Target, an AlpA family phage regulatory protein from Pseudomonadaceae: MTDLSIHRAKGAVEVRLVRIQELLDLTGLSRSSAHRLMKSDATFPKPVKLSDSKARNAPVAFVLSEVQAWIQGRIEAREEGR

Starting antibody Fv: VH: EVKLLESGPGLVQPSQTLSLTCTVSGFLLTIFGVSWVRQPPGKGLEWIAAIQYDGGKEYNSALKSRLSINRDTSKSQVFLKMNSLQTEDTAIYFCTRGRPRFGLDYWGPGTMVTVSS VL: DIQMTQSPPSLSASLGDKVTITCQASQDVGKELAWYQQKPGKAPRQLIRYASSRRLGTPSRFSGSGSGRDFSFSISNVASEDIASYYCLQHKSLMTFGAGTKLEIK

Modelled complex:
């Protein structure tokens, strides 16, 4: 369990980052589907660079609450489409 | 089901402080932010304040000195205070859910606030 | 702060017309712009987000386009249920609504 929490002083809120594998576990997506969605779906969580490196394989993470919001958005879309 | 519901005093006098509460359900305040938007009768929409999922607070620059936004995530409530009310603050006040990069996607029905002597 | 200039302030259209509303931002907002419909006595409803992406449930006759500073919203085949006020919202830096456009059917 890797918790990349970022502490902001306002409102005692805990911001957590997750790596791609945790994103896949939470969403049920394949790695290739997630990468495709990162490029094609404006609603998909935007990666956060974990270093200042400009390398193509530089480490990235995702804000957990953005992943959860995307999941909830998919559930809400199902309700709207029924 | 996503719902937001505003509650407030209805009628207030000039110079008093407005206190509004937004009660939400169907989502967590730690995942989505909430904004307040007002609309004077017959006029357009004006965004006034937000509290984001991370607790970050943002205020309309023209109103910032009179505003305070807070929340209680365990009660699913967001609170707005506006000091030194004037008749120009008469408006319908809406709370609305914010989502990163996608604006304000779910709205409460609004509550009317009349500022009058 | 970012100002939004929305045009026109009002429109009168016949059923079946195509109408277009524009918003111009004073600064680059990328695609962080949404469009809202508000019927009299009701809360606003988001129709379009991210400049051009319709919400599920938004009829396909509603469309949005643009990026940066110039944005358009169109209604093709205007119907009587489209009588409403329409607003753009930038949310890149704080949030700013356009002044609104009132659509009437003649």
């Amino acid at each position: 369990m890797t918790d990349l929490s970022i502490h902001r002083a306002k409102g005692a809120v805990e911001v957590r980052l997750v790596r791609i594998q945790e994103l896949l576990d939470l969403t049920g997506l394949s790695r290739s589907s997630a990468h495709r969605l990162m490029k094609s779906d404006a609603t998909f969580p935007k990666p956060v660079k974990l270093s200042d490196s400009k390398a193509r394989n530089a480490p990235v993470a995702f804000v957990l609450s953005e992943v959860q919001a995307w999941i909830q958005g998919r559930i809400e879309a199902r309700e709207e489409g029924r | 089901e996503v719902k937001l519901l505003e509650s407030g005093p209805g009628l207030v006098q000039p110079s008093q402080t407005l206190s509004l509460t937004c009660t939400v359900s169907g989502f967590l305040l730690t995942i989505f932010g909430v904004s307040w938007v007002r609309q004077p009768p017959g006029k357009g929409l004006e965004w006034i304040a937000a509290i984001q999922y991370d607790g970050g607070k943002e205020y309309n620059s023209a109103l910032k000195s009179r505003l305070s936004i807070n929340r209680d995530t365990s009660k699913s409530q967001v609170f707005l205070k506006m000091n030194s009310l004037q008749t120009e603050d008469t408006a319908i006040y809406f709370c609305t859910r914010g989502r990163p990069r996608f604006g304000l996607d779910y709205w409460g029905p609004g509550t009317m606030v009349t500022v009058s002597s | 702060d970012i100002q939004m200039t929305q045009s026109p302030p009002s429109l009168s259209a016949s059923l079946g017309d195509k109408v277009t509303i524009t918003c111009q931002a004073s600064q680059d907002v990328g695609k962080e712009l949404a469009w809202y419909q508000q019927k009299p006595g009701k809360a606003p409803r988001q129709l379009i987000r991210y400049a051009s992406s319709r919400r599920l449930g938004t009829p396909s006759r509603f469309s949005g386009s643009g990026s940066g500073r110039d944005f358009s919203f169109s209604i093709s085949n205007v119907a009587s249920e489209d009588i409403a006020s329409y607003y753009c919202l930038q949310h890149k830096s704080l949030m700013t609504f356009g002044a609104g456009t009132k659509l009437e059917i003649k």

The site spans a helical stretch of the target from Ser65 to Glu80, the loop from Ala42 to Lys46, and a few nearby residues. Antibody residues are marked HC (heavy chain) or LC (light chain) and numbered sequentially along each chain; unmarked residues are the target's. All structures and effects on binding here come from computation, not experiment. Each trial builds on the best design so far, the incumbent.

The first trial puts tryptophan in place of HC Phe27, a CDR-H1 residue with no steady target contact. According to the structural model, this increases binding. The larger ring reaches Gln72, and HC Arg99 gains contacts with Ser65 and Glu66, so the benefit may be partly indirect. The mutation is kept.

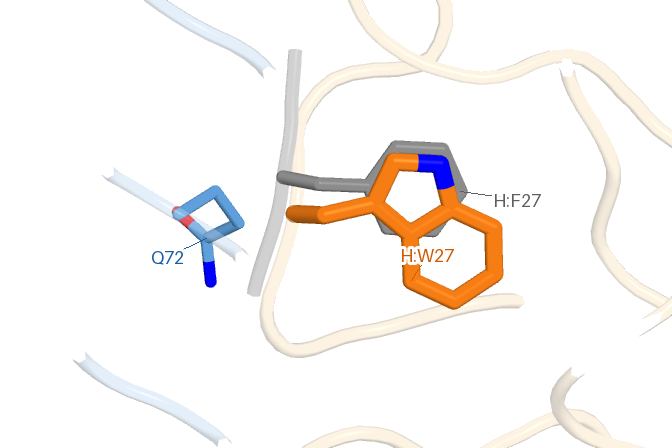
Tryptophan in place of HC Phe27 beside Gln72, with the old side chain gray, the new one orange and target residues blue. Throughout, dashed lines are the polar contacts of just the one model drawn; some don't hold up in repeat predictions, and the text doesn't count them.

Next comes tyrosine in place of HC Arg99 in CDR-H3, which hydrogen-bonds to Ser65 and lies against Glu66 and Ala69. The variant's affinity is estimated to be lower than the incumbent's. Tyrosine keeps those partners, but HC Gly26 loses its backbone hydrogen bond to Gln72. That loss, or removing a positive charge near Glu66, may outweigh new CDR-H2 contacts with Arg8.

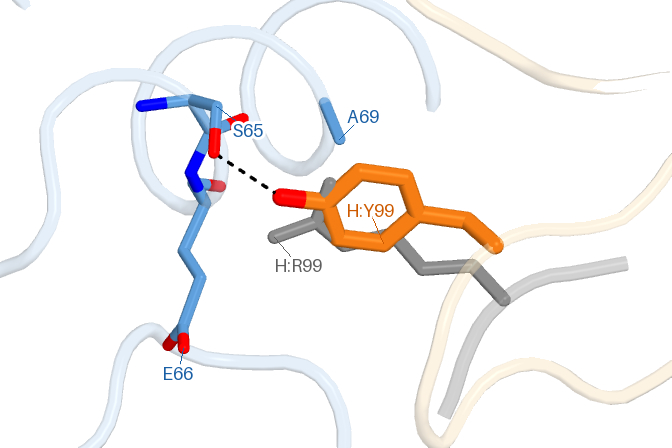
Tyrosine in place of HC Arg99, with Ser65, Glu66 and Ala69.

The same tyrosine is then paired with tryptophan in place of LC Leu56, which rests on Ala77 and Glu80 from CDR-L2. With both, the modelled binder holds the target less firmly. The tryptophan trades Ala77 for Gly81, while the tyrosine stays by Ser65 and Glu66 and could account for the drop by itself.

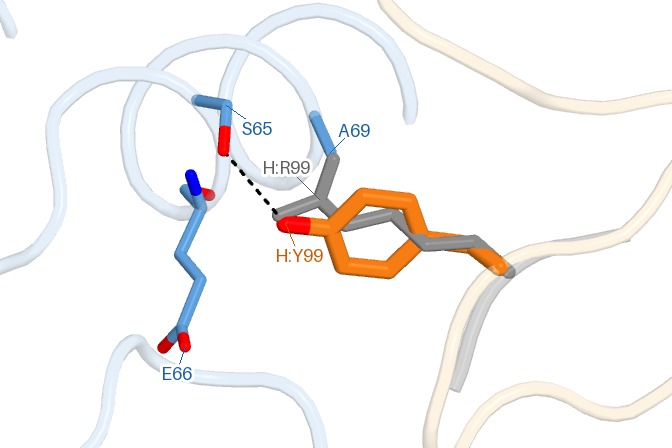
Tyrosine in place of HC Arg99, with Ser65, Glu66 and Ala69.

Swap in aspartate for HC Gly26, whose backbone bonds to Gln72, and threonine for HC Arg99, beside Ser65 and Glu66, and the predicted binder ends up far weaker. No reliable pose emerges. Aspartate may strain a turn suited to glycine, or threonine may be too short to reach the helix.

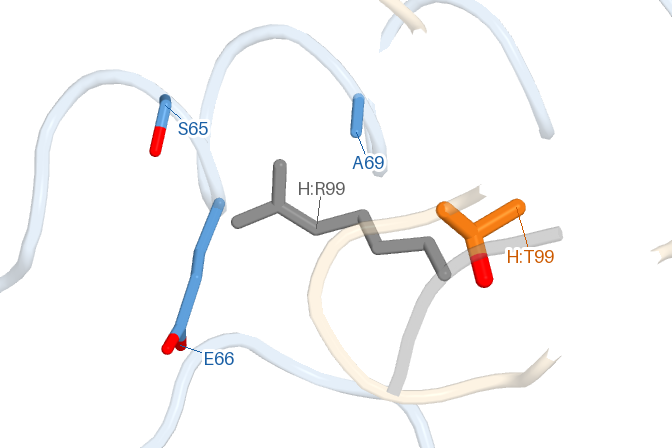
Threonine in place of HC Arg99, with Ser65, Glu66 and Ala69.

HC Arg101 in CDR-H3 bonds to the backbone of Ala42 and Phe44, lies against the like-charged Lys46 and forms a salt bridge with Glu66. Isoleucine in its place, with valine in place of LC Leu56 on Ala77 and Glu80, is predicted to be a setback. Valine keeps both contacts, whereas isoleucine only leans on Ala42 and Thr43. The lost polar bonds are the likelier cause.

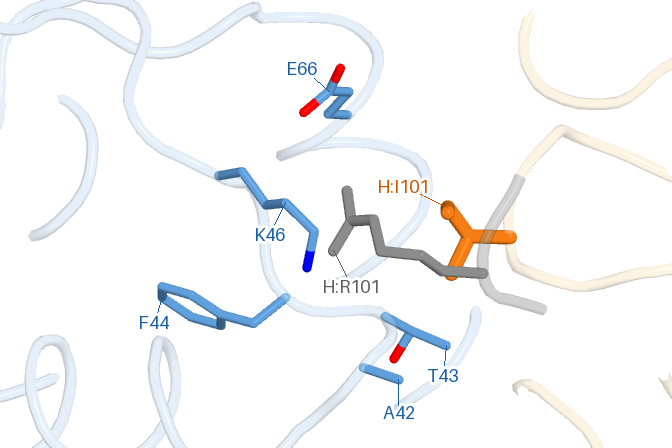
Isoleucine in place of HC Arg101, with Ala42, Thr43, Phe44, Lys46 and Glu66.

Another trial tests lysine in place of LC Tyr50, a CDR-L2 residue lying against Ala42. The computed verdict is a large loss, with no dependable pose. A flexible, charged side chain is probably a poor substitute for a ring covering alanine, especially near the positive Lys46.

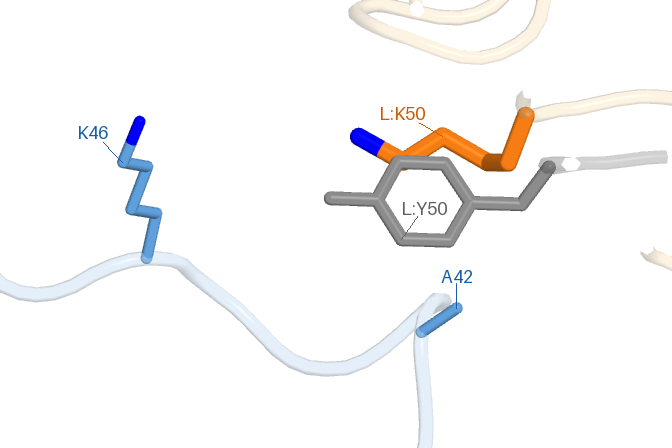
Lysine in place of LC Tyr50, with Ala42 and Lys46.

Tyrosine in place of HC Arg99, by Ser65 and Glu66, now comes with leucine in place of HC Phe102, which touches Thr43 and Ala69. According to the model, the pair increases binding. Leucine settles on Ala42 and Thr43, the tyrosine shifts to hydrogen-bond with the Thr43 backbone, and HC Pro100 meets Ala69. Since tyrosine alone fares worse, the smaller leucine plausibly makes room for it, though leucine is not tested alone. Both are carried forward.

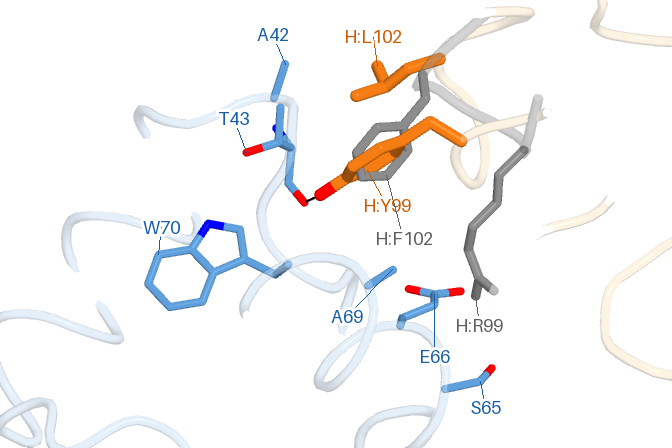
Tyrosine in place of HC Arg99 and leucine in place of HC Phe102, with Ala42, Thr43, Ser65, Glu66, Ala69 and Trp70.

Histidine goes in place of HC Arg97, the salt-bridge partner of Glu76, and tyrosine in place of HC Leu102, on Ala42 and Thr43. Affinity is estimated to be far below the incumbent's, and the pose is unresolved. Short, mostly neutral histidine is unlikely to sustain the bridge, and another ring may crowd HC Tyr99; either could be responsible.

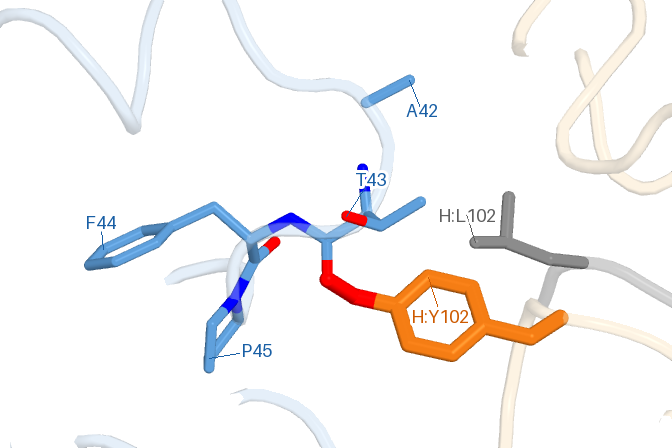
Tyrosine in place of HC Leu102, with Ala42, Thr43, Phe44 and Pro45.

HC Tyr99 contacts Thr43 and Ala69, and HC Arg101 engages Phe44, Lys46 and Glu66. With methionine in place of the tyrosine and aspartate in place of the arginine, the modelled binder holds the target much less firmly and finds no convincing pose. Methionine lacks the hydrogen-bonding hydroxyl, and aspartate would be expected to repel Glu66.

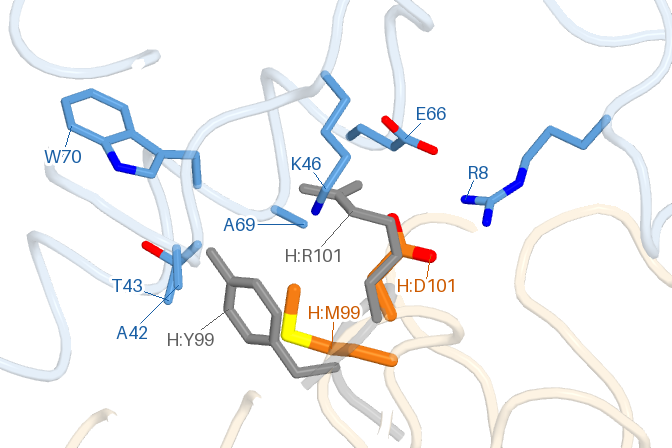
Methionine in place of HC Tyr99 and aspartate in place of HC Arg101, with target residues including Thr43, Lys46, Glu66 and Ala69.

Swap in glutamate for HC Arg101, the partner of Glu66, and histidine for framework residue LC Arg49, which grazes Thr43, and the predicted binder ends up far weaker. The pose is again uncertain. Charge reversal facing Glu66 is the natural suspect, although neither acid at HC position 101 is tested alone.

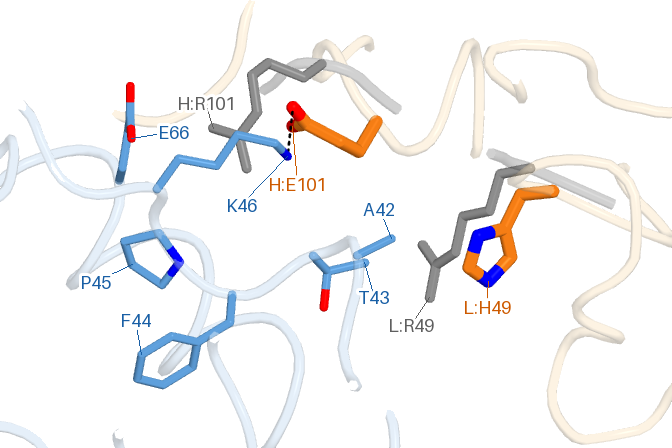
Glutamate in place of HC Arg101 and histidine in place of LC Arg49, with the Ala42 to Lys46 loop and Glu66.

HC Phe32 in CDR-H1 covers Ala69 and Gln72, while HC Gly55 in CDR-H2 just brushes Val13. Threonine in place of the first and asparagine in place of the second are likely a setback for binding. Asparagine gains contact with Val13, but threonine hardly reaches Ala69, and HC Tyr99 moves its backbone bond from Thr43 to Ala69. Losing the ring's cover of the helix may be the main cost.

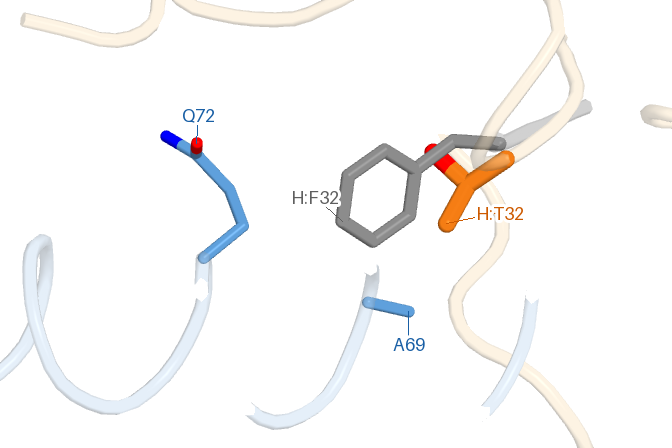
Threonine in place of HC Phe32, with Ala69 and Gln72.

Nearby, phenylalanine is tried in place of HC Ile31, which sits on Gln68 and Ala69. The computed verdict is a loss. The ring touches the same residues, but HC Tyr99 leaves Ala69 and HC Arg101 loses its salt bridge, suggesting that the extra bulk displaces CDR-H3.

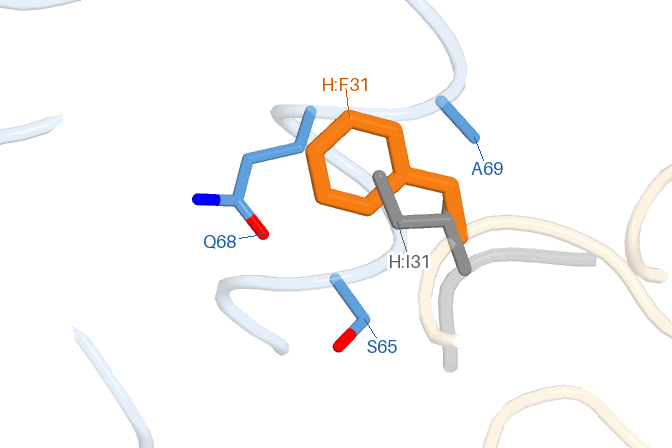
Phenylalanine in place of HC Ile31, with Ser65, Gln68 and Ala69.

Serine goes in place of HC Glu58, a CDR-H2 residue without steady contact, and tryptophan in place of LC Leu56, currently on Ala77. According to the model, this increases binding. Tryptophan reaches Arg82, while serine stays clear of the target. Either the broad ring or the removal of a negative charge could help, and this tryptophan has already appeared in a weaker variant, so credit is uncertain. Both join the incumbent.

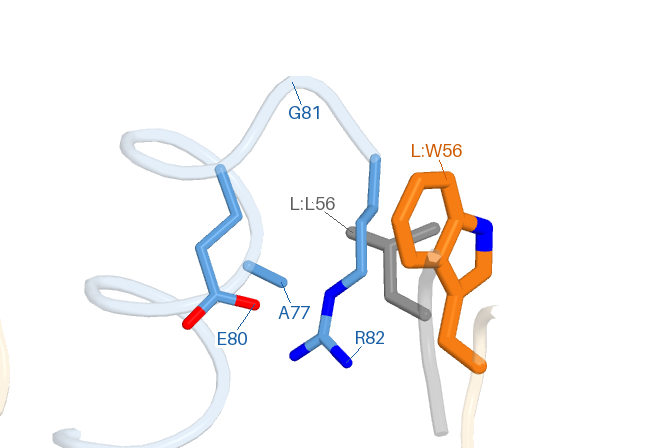
Tryptophan in place of LC Leu56, with Ala77, Glu80, Gly81 and Arg82.

Then phenylalanine returns in place of HC Trp27, which by now only skims Glu76, along with proline in place of HC Leu104, a CDR-H3 residue with no steady contact. Affinity is estimated to be higher than the incumbent's. Neither new residue holds a target contact, though HC Tyr53 gains one with Val63 and HC Glu1 loses a backbone bond to Glu79. The contacts do not explain the gain; proline may stiffen the loop. Both are kept.

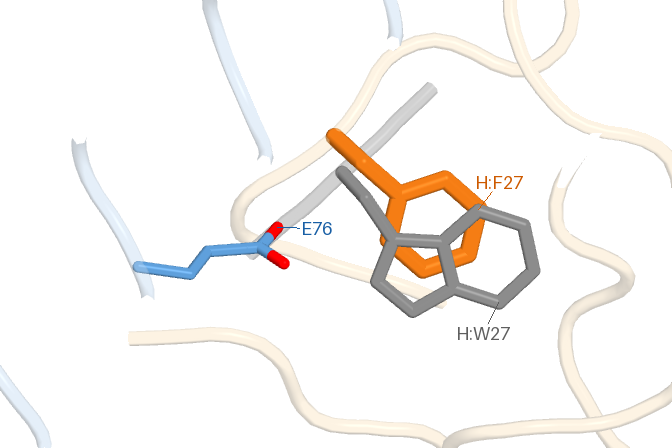
Phenylalanine in place of HC Trp27, with Glu76.

HC Leu28 in CDR-H1 has no lasting contact with the target. With serine in its place, the modelled binder holds the target about as firmly. Serine makes no steady contact either, which probably explains the indifference, and the incumbent stays.

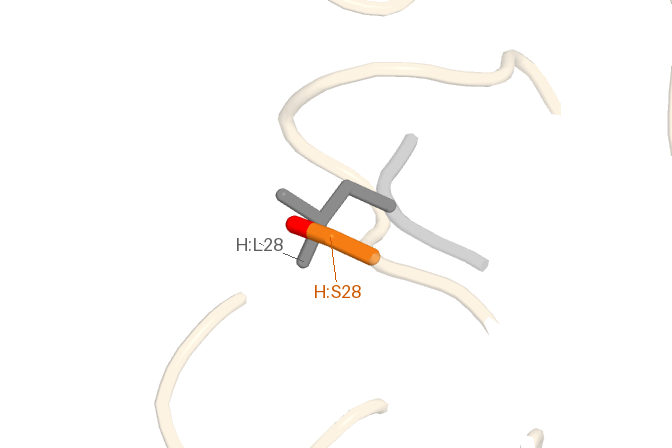
Serine in place of HC Leu28, with no target residue close enough to draw.

The best design differs from the start by HC Ser58, HC Tyr99, HC Leu102, HC Pro104 and LC Trp56. It is predicted to bind far better, with moderate confidence in the modelled interface.

Final sequence: VH: EVKLLESGPGLVQPSQTLSLTCTVSGFLLTIFGVSWVRQPPGKGLEWIAAIQYDGGKSYNSALKSRLSINRDTSKSQVFLKMNSLQTEDTAIYFCTRGYPRLGPDYWGPGTMVTVSS VL: DIQMTQSPPSLSASLGDKVTITCQASQDVGKELAWYQQKPGKAPRQLIRYASSRRWGTPSRFSGSGSGRDFSFSISNVASEDIASYYCLQHKSLMTFGAGTKLEIK

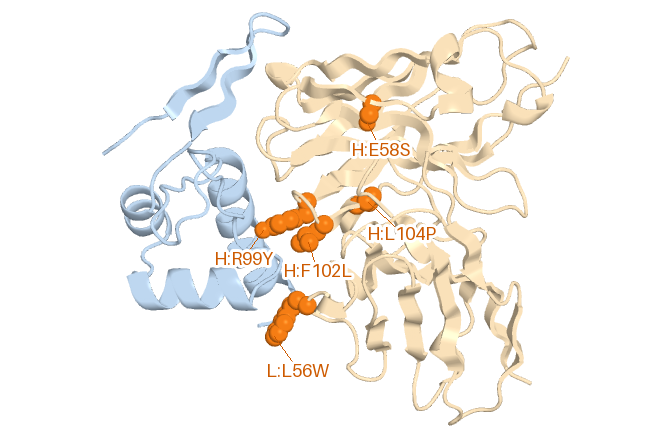
The final complex, with the target pale blue, the binder pale orange and side chains that differ from the start as orange spheres.

The predictions favor a CDR-H3 that links the target's loop to its helix. That means HC Arg101 bonding to Glu66 and the Phe44 backbone, HC Arg97 pairing with Glu76, and HC Tyr99 bonding to the Thr43 and Trp70 backbones, provided it has the compact HC Leu102 beside it on Ala42 and Thr43. Around this core they favor HC Ile31 and HC Phe32 over Ala69, HC Gly26 at Gln72, and LC Tyr50 on Ala42. HC Tyr106 and LC Trp56 meet Glu80 in the final model, though their individual worth is unknown.

They disfavor lysine at LC position 50 and a bulky ring at HC position 31. On the evidence of paired mutations, they also argue against acidic or nonpolar residues at HC position 101, a small side chain at HC position 32, and giving up the salt bridge to Glu76.